# Refining a minibinder against class Ia ribonucleotide reductase

The target is the alpha subunit of class Ia (aerobic) ribonucleotide reductase.

Target sequence: MLPNKEDWSFVCDLSSMNLVKYDEWKHTDAVETLVYFLDAVMSEFIRDLESLRDSKEKDKQEAFKFMERAYNFSVENRALGIGVLGYHSYLQSKLIPFESIKASQINEEIFKLLKEKTYKASEQLAKLYGEPSILKGYGRRNSCLMAVAP

Starting binder: GVDELEELLDELESAFKSNDEDFSTLMSWARKLLIKMREVEEETDDEEEKERIKNLIKRLMRLVMKIVKKYLFDDDDDDDDH

Co-folded model of the target and the binder:
Amino acid sequence: MLPNKEDWSFVCDLSSMNLVKYDEWKHTDAVETLVYFLDAVMSEFIRDLESLRDSKEKDKQEAFKFMERAYNFSVENRALGIGVLGYHSYLQSKLIPFESIKASQINEEIFKLLKEKTYKASEQLAKLYGEPSILKGYGRRNSCLMAVAP
Amino acid sequence: GVDELEELLDELESAFKSNDEDFSTLMSWARKLLIKMREVEEETDDEEEKERIKNLIKRLMRLVMKIVKKYLFDDDDDDDDH
């Protein structure tokens, strides 16, 4: 994560989708826009680390050494980690029991929509800026888009 | 150039504050402006320009968050008035 706390607090807010408001954002391009901006943050992170690596100042070169594994992973993968929160609150607002078939169907709908929107944005970004090394030929910008994994 | 990017960002912010445009239009403009900012940042050899563009990208991200909060998360909820 980049060192400027104030400047990146907005990134943390953008990196988590509040499912309480799912009905408000599900038909908008908010998720796609989030991916565009998170990818830009990734590129600035990589650029900042390259500046440390290429600096003549010893302390900056040492800082890069601490970050070298993160740098290499970021360049190779460009992995994003969009999270979700508020799922239980969303179900409560709809009076849907957590363990019901209806809740399971909503879960599938939400994550299918998130996958579709995030992959669409990542494919567009790959056309604009290229694929990272691990994804050459696959047409995506980011090896991972969601923090939730099976 | 960088002065043009700043002017476009000012225009987007003005459009947001005036309520003249809907959410999808504002988000589309923000993404297009981000693409332009990233393009100019890559093309310039001037480190001062790169730093100015980096700061413009941060300002744009903060503006996008304000737009998202206004249109999608309703900052006017009763809970916001504690």

Every structure and every effect on binding described here is predicted by computation, not measured.

## 1. R62W and M65Y

Each mutant is compared with its parent, the best binder so far, which for now is the starting design. In the binder's third helix, R62 forms a salt bridge with target D7 and touches F10, while M65 rests against target F10, D13 and L14.

The calculation strongly disfavors the pair and yields no reliable complex. Two bulky rings may crowd this surface, and tryptophan cannot form the salt bridge.

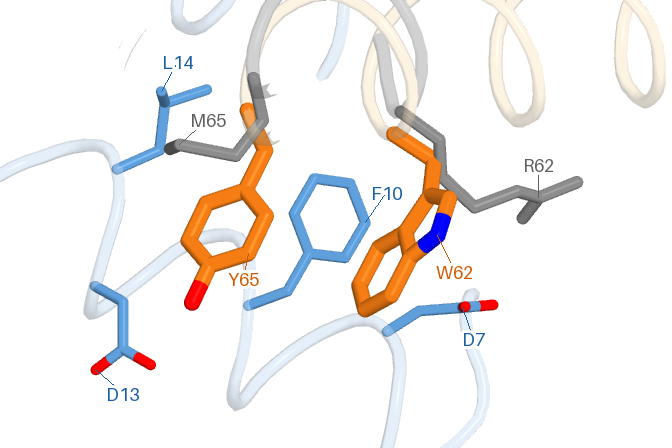
R62W and M65Y near target D7, F10, D13 and L14, with old side chains in gray, new ones in orange and target residues in blue. Each close-up shows one of several predicted models, with close polar atoms joined by dashes; the discussion ignores those that don't recur across predictions.

## 2. R31D and Y71E

R31, in the binder's second helix, forms a salt bridge with target D29, hydrogen-bonds to T33 and lies against Y36. Binder Y71 only grazes target E24.

This mutant ranks far lower, and its placement is uncertain. Both replacements put negative charge near an acidic target residue, so repulsion is a plausible cause.

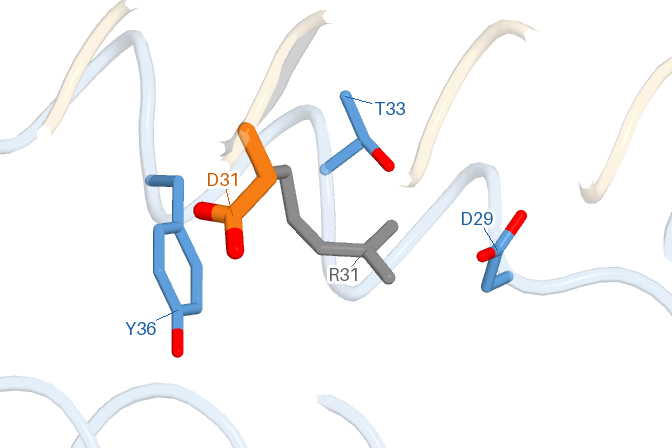
R31D, overlaid on the parent's pose, with target D29, T33 and Y36.

## 3. E42Y and L60K

Binder E42 pairs with target R47, and L60, in the third helix, contacts target F37.

The result is strongly disfavored, with no dependable binding geometry. Tyrosine gives up a salt bridge and lysine brings charge to a hydrophobic contact; either could be responsible.

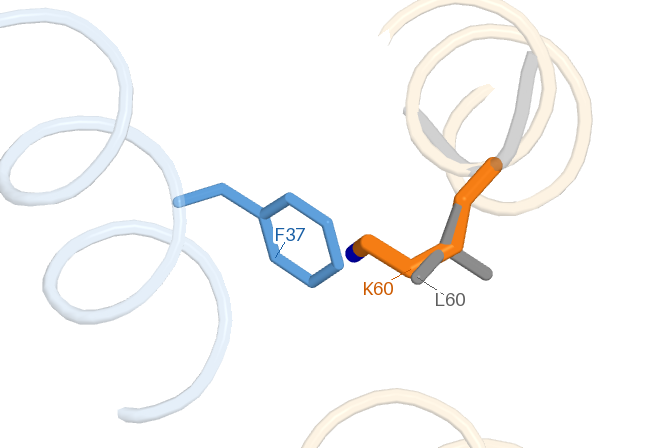
L60K, overlaid on the parent's pose, with target F37.

## 4. R38Q

R38, in the binder's second helix, forms a salt bridge with target D39, hydrogen-bonds to S43 and lies against A40 and Y129. It also sits near the target's positively charged R78 and R141.

Glutamine ranks far lower. It makes only a hydrogen bond to target Y129. Arginine's reach and its pairing with D39 apparently outweigh any repulsion from the nearby arginines.

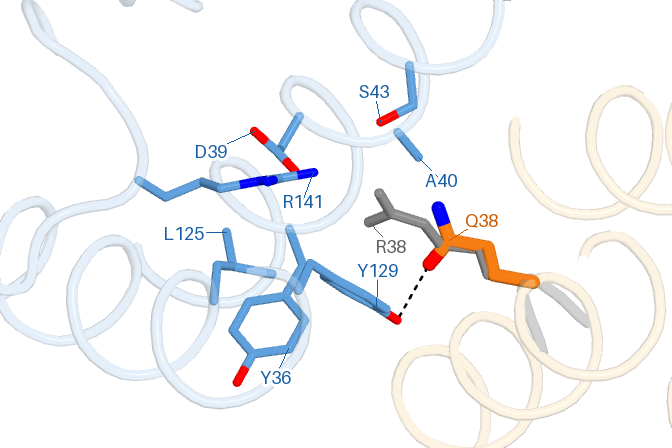
R38Q among target D39, A40, S43, Y129 and R141.

## 5. A30R and I35M

Both positions lie in the binder's second helix, where A30 touches target F37 and I35 touches target L128.

The mutant falls far below the parent and cannot be placed reliably. A long, charged arginine probably fits poorly where alanine meets the ring, though methionine may contribute.

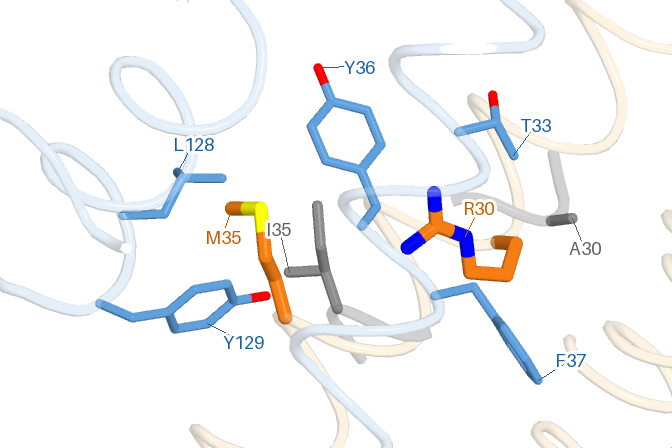
A30R and I35M near target F37 and L128.

## 6. R38I and F73W

Binder R38 holds its links to target D39 and S43, while F73, late in the third helix, rests on target N18 and K21.

This combination is disfavored. I38 retains only contact with target Y129, W73 lies against target D13 and N18, and binder K54 loses its salt bridge to target D48. Losing arginine's polar links is again a likely cost, though the contacts leave unclear why the drop is smaller than with R38Q.

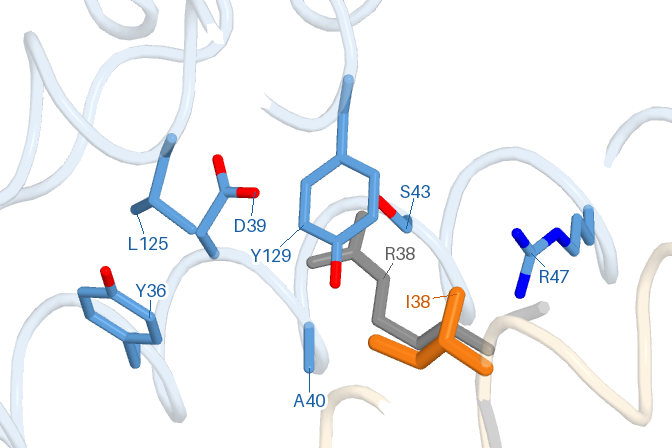
R38I with target D39, A40, S43 and Y129.

## 7. M61Y

M61, in the binder's third helix, nestles against target F37 and V41.

The ranking is essentially unchanged, and the parent stays. Tyrosine touches target F10, L14, L34 and F37 and hydrogen-bonds to the L14 backbone, but leaves V41. The site seems to accommodate a ring without rewarding the extra contacts.

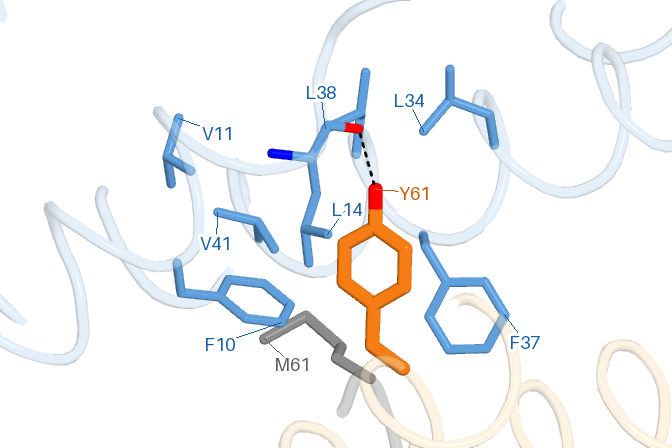
M61Y among target F10, L14, L34, F37 and V41.

## 8. R38H and K58D

Each of the original binder residues forms a salt bridge, R38 with target D39 and K58 with target D7.

The calculation strongly disfavors this mutant and settles on no trustworthy pose. Histidine is shorter than arginine and mostly neutral, and aspartate would face a like charge, so both bridges are probably lost.

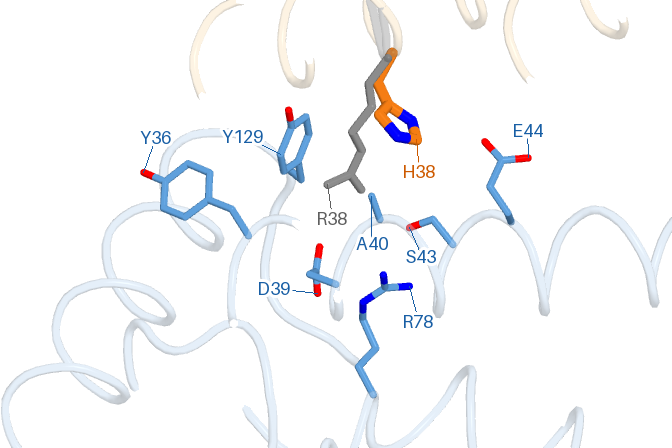
R38H, overlaid on the parent's pose, with target D39, A40, S43 and Y129.

## 9. A30L and V64P

Binder A30 and V64 meet target F37 from the second and third helices, respectively.

The pair ranks far lower, without a credible complex. Proline tends to disrupt a helix, and leucine, like arginine before it, may be too large for position 30. Their effects cannot be separated.

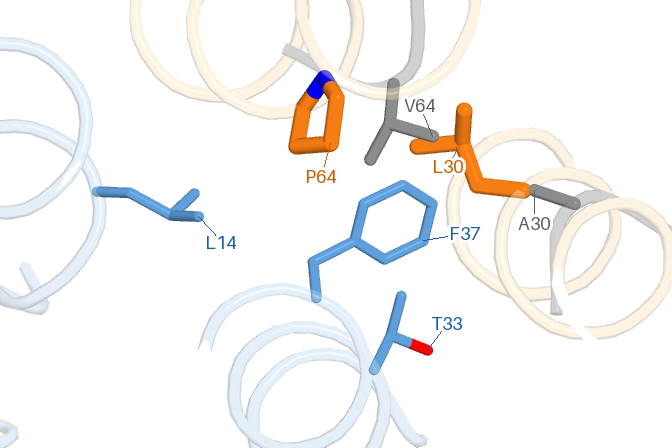
A30L and V64P near target T33 and F37.

## 10. R31E

This replacement acts alone on the binder arginine that engages target D29, T33 and Y36.

Glutamate is strongly disfavored, and the binding geometry becomes uncertain. Charge reversal here is thus enough to cause a large predicted loss, probably by turning attraction to D29 into repulsion, as R31D would also do.

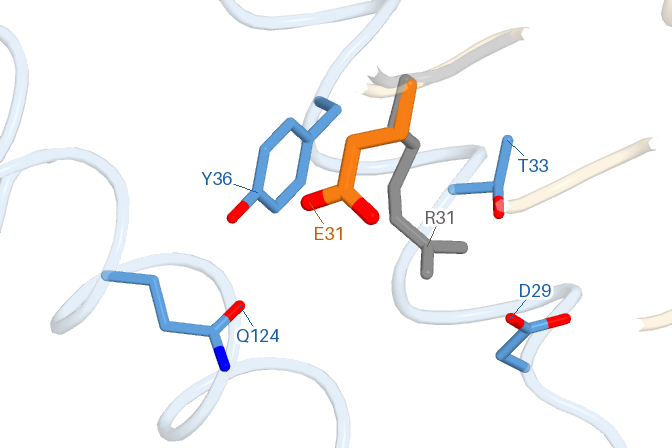
R31E, overlaid on the parent's pose, with target D29, T33 and Y36.

## 11. S28D and L60H

Binder S28, in the second helix, brushes target D29, and L60 touches target F37.

Together the replacements rank far lower and give no reliable pose. Aspartate may repel D29, while histidine, like lysine, makes position 60 more polar.

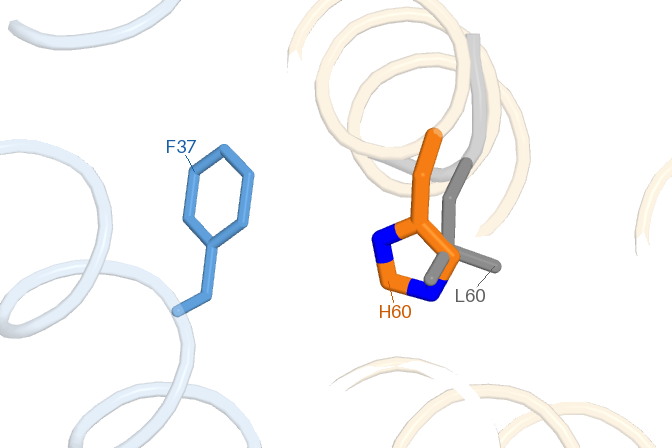
L60H beside target F37.

## 12. M61I and V68Y

In the binder's third helix, M61 contacts target F37 and V41, whereas V68 has no consistent contact with the target.

The calculation favors this mutant, which becomes the parent. I61 keeps both contacts and adds target A40. Y68 reaches target L14, A30, T33 and L34, hydrogen-bonding to the backbone of A30 and L34, and binder K58 gains a salt bridge to target D48. Tyrosine plausibly fills unused space, but neither replacement is tested alone.

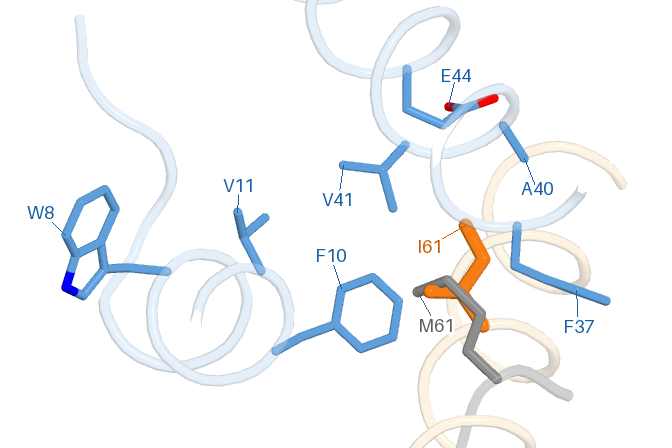
M61I with target F37, A40 and V41.

## 13. I35V

In this parent, binder I35 leans on target Y36 and L128.

Valine leaves the ranking about level and is not kept. It only skims target Y36, L128 and Y129, and the bridge from binder K58 to target D48 disappears. Close packing at position 35 appears to matter little.

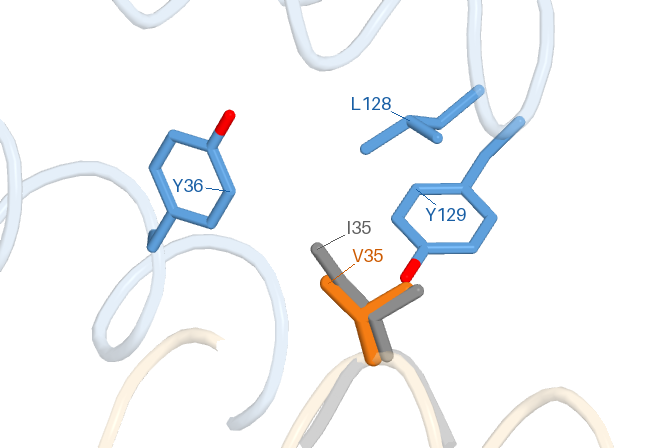
I35V near target Y36, L128 and Y129.

## 14. D74P

D74, in the loop after the binder's third helix, touches target K21 and forms a salt bridge with it.

The mutant is neither favored nor disfavored, so the parent stands. Proline still touches K21, and binder M65 picks up target V11. The salt bridge seems dispensable, and loops generally accept proline more readily than helices do.

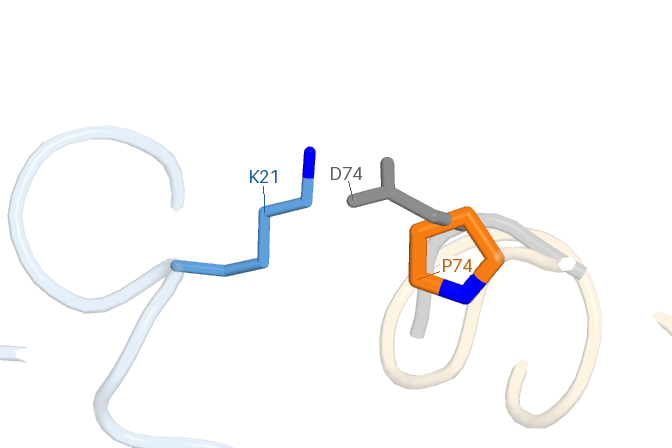
D74P beside target K21.

## 15. S24D

S24, early in the binder's second helix, makes only glancing contact with target T28 and D29.

Aspartate ranks higher and is carried forward. It settles against target T28 and hydrogen-bonds to the D29 backbone, which may outweigh the like charge of that residue's side chain. Elsewhere, binder F23 gains contact with target T28 and binder K58 switches from target D48 to D7, while binder I61 and Y68 lose target V41 and L34, respectively.

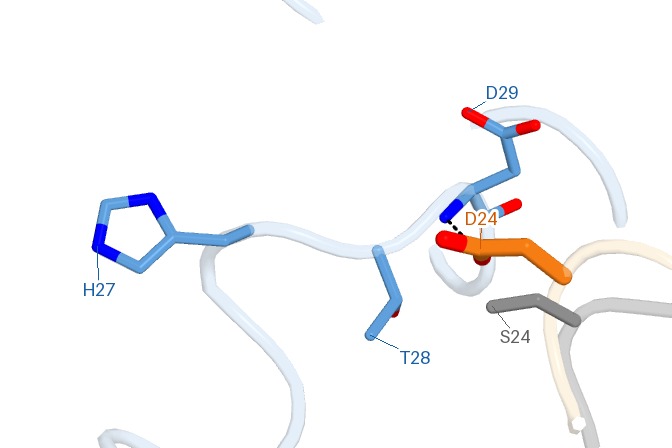
S24D with target H27, T28 and D29.

## 16. R38V and K58Q

Binder R38 still pairs with target D39. Binder K58 now lies along target D7, W8 and F10, with a salt bridge to D7.

The calculation puts this mutant far below the parent. V38 touches only target Y129 and Q58 hardly reaches target D7, although binder Y68 regains target L34. Removing two positive charges from an acidic surface probably explains the loss.

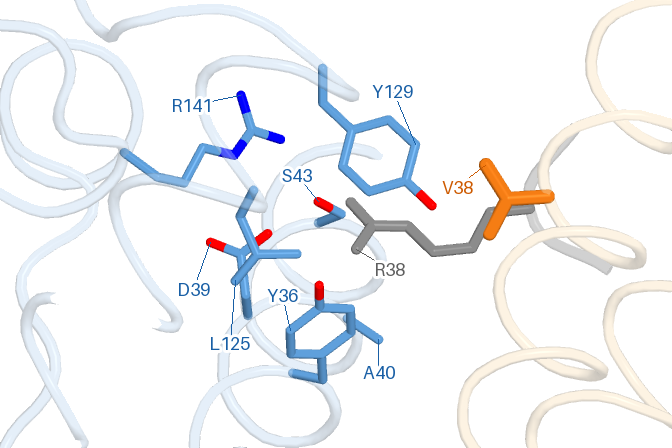
R38V with target D39, A40, S43 and Y129.

## 17. L72V and F73Q

Near the end of the binder's third helix, L72 contacts target W25 and F73 contacts target N18.

The pair is favored and forms the new parent. V72 maintains the W25 contact, Q73 hydrogen-bonds to the backbone of target S16, and binder D74 no longer rests against target K21. Glutamine may suit this polar edge better than a ring, but valine could share the credit.

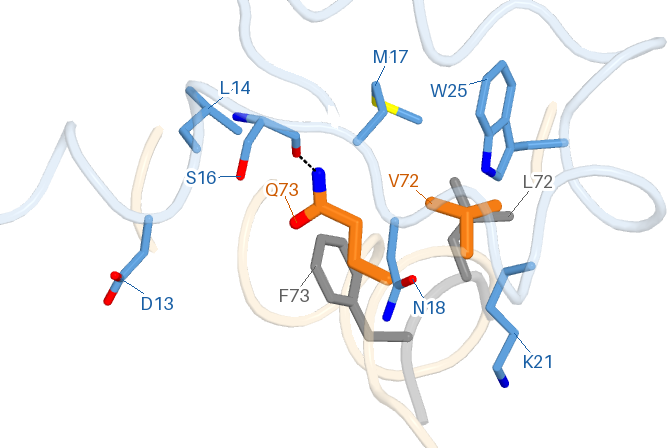
L72V and F73Q near target S16, N18, K21 and W25.

## 18. D24Q and R62D

Binder D24 touches target T28 and bonds to the D29 backbone, while binder R62 lies against target F10.

This mutant ranks lower. Q24 keeps those contacts and adds a hydrogen bond to target D29, and binder K70 and V72 gain contacts with target K21 and M17, respectively. However, D62 scarcely reaches target F10, binder K54 and K58 lose target W8, and K58 also loses F10. Weaker packing in that region may be the cause, though D24Q cannot be ruled out.

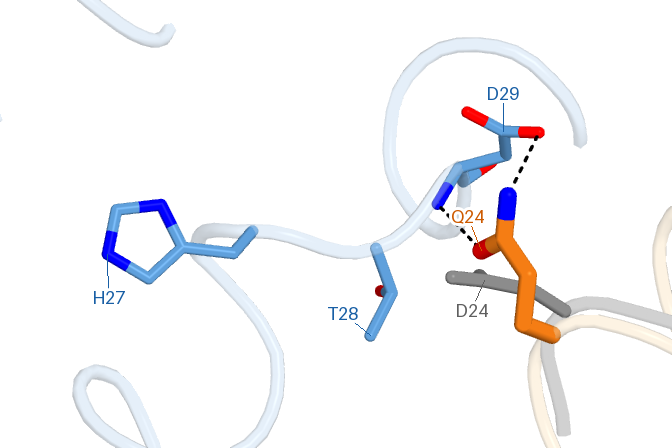
D24Q with target H27, T28 and D29.

## 19. K54R and L60N

In the binder's third helix, K54 forms salt bridges with target D7 and D48 and touches W8. Binder L60 contacts target F37.

The calculation strongly disfavors the pair. R54 loses both bridges and lies against the like-charged target R47. N60 still touches F37, but with a polar side chain. Binder D24 also loses its bond to the target D29 backbone, and binder R38 leaves target A40. Added hydrophobic contacts at binder I61 and Y68 apparently do not compensate.

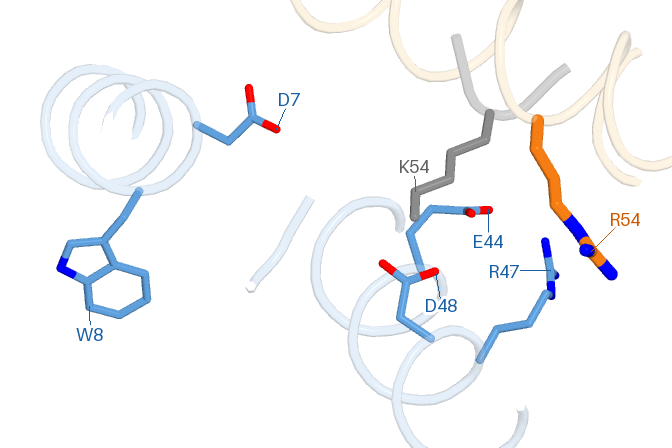
K54R among target D7, W8, R47 and D48.

## The resulting design

The best design is mutant 17, carrying S24D, M61I, V68Y, L72V and F73Q. It ranks far higher than the starting binder, and its interface is predicted with confidence.

Final binder: GVDELEELLDELESAFKSNDEDFDTLMSWARKLLIKMREVEEETDDEEEKERIKNLIKRLIRLVMKIYKKYVQDDDDDDDDH

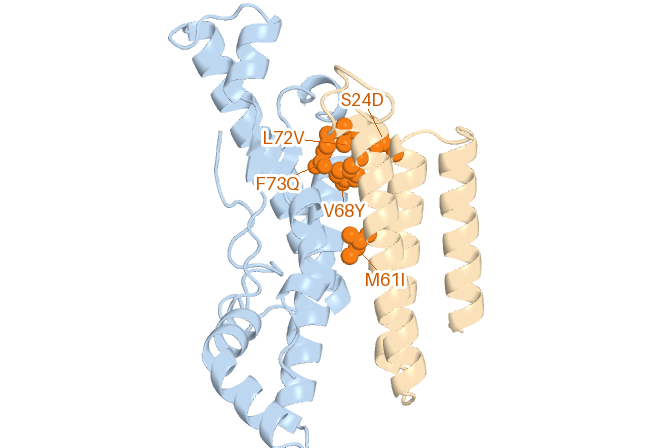
The final complex, with the target in pale blue, the binder in pale orange and side chains that differ from the start as orange spheres.

## What this target wants from a binder

The predictions favor a hydrophobic center around target F37, supplied by binder A30, L34, L60, I61 and V64. Keep position 30 small and position 60 nonpolar, and avoid proline at 64, though the evidence for each comes from paired replacements.

Around that center, they favor positive side chains facing the target's acids. The clearest cases are binder R31 at target D29 and binder R38 at target D39, where single replacements bring large predicted losses. Paired replacements also support lysine at binder 54 and 58, near target D7, W8 and D48, and arginine at 62, against target F10.

The favored additions all reach the target's backbone: binder D24 to target D29, binder Y68 to target A30 and L34, and binder Q73 to target S16. Only S24D is shown to help on its own. Binder positions 35, 61 and 74 tolerate some change, but extra contacts alone do not ensure better predicted binding, especially when they come at the expense of the arginines at 31 and 38.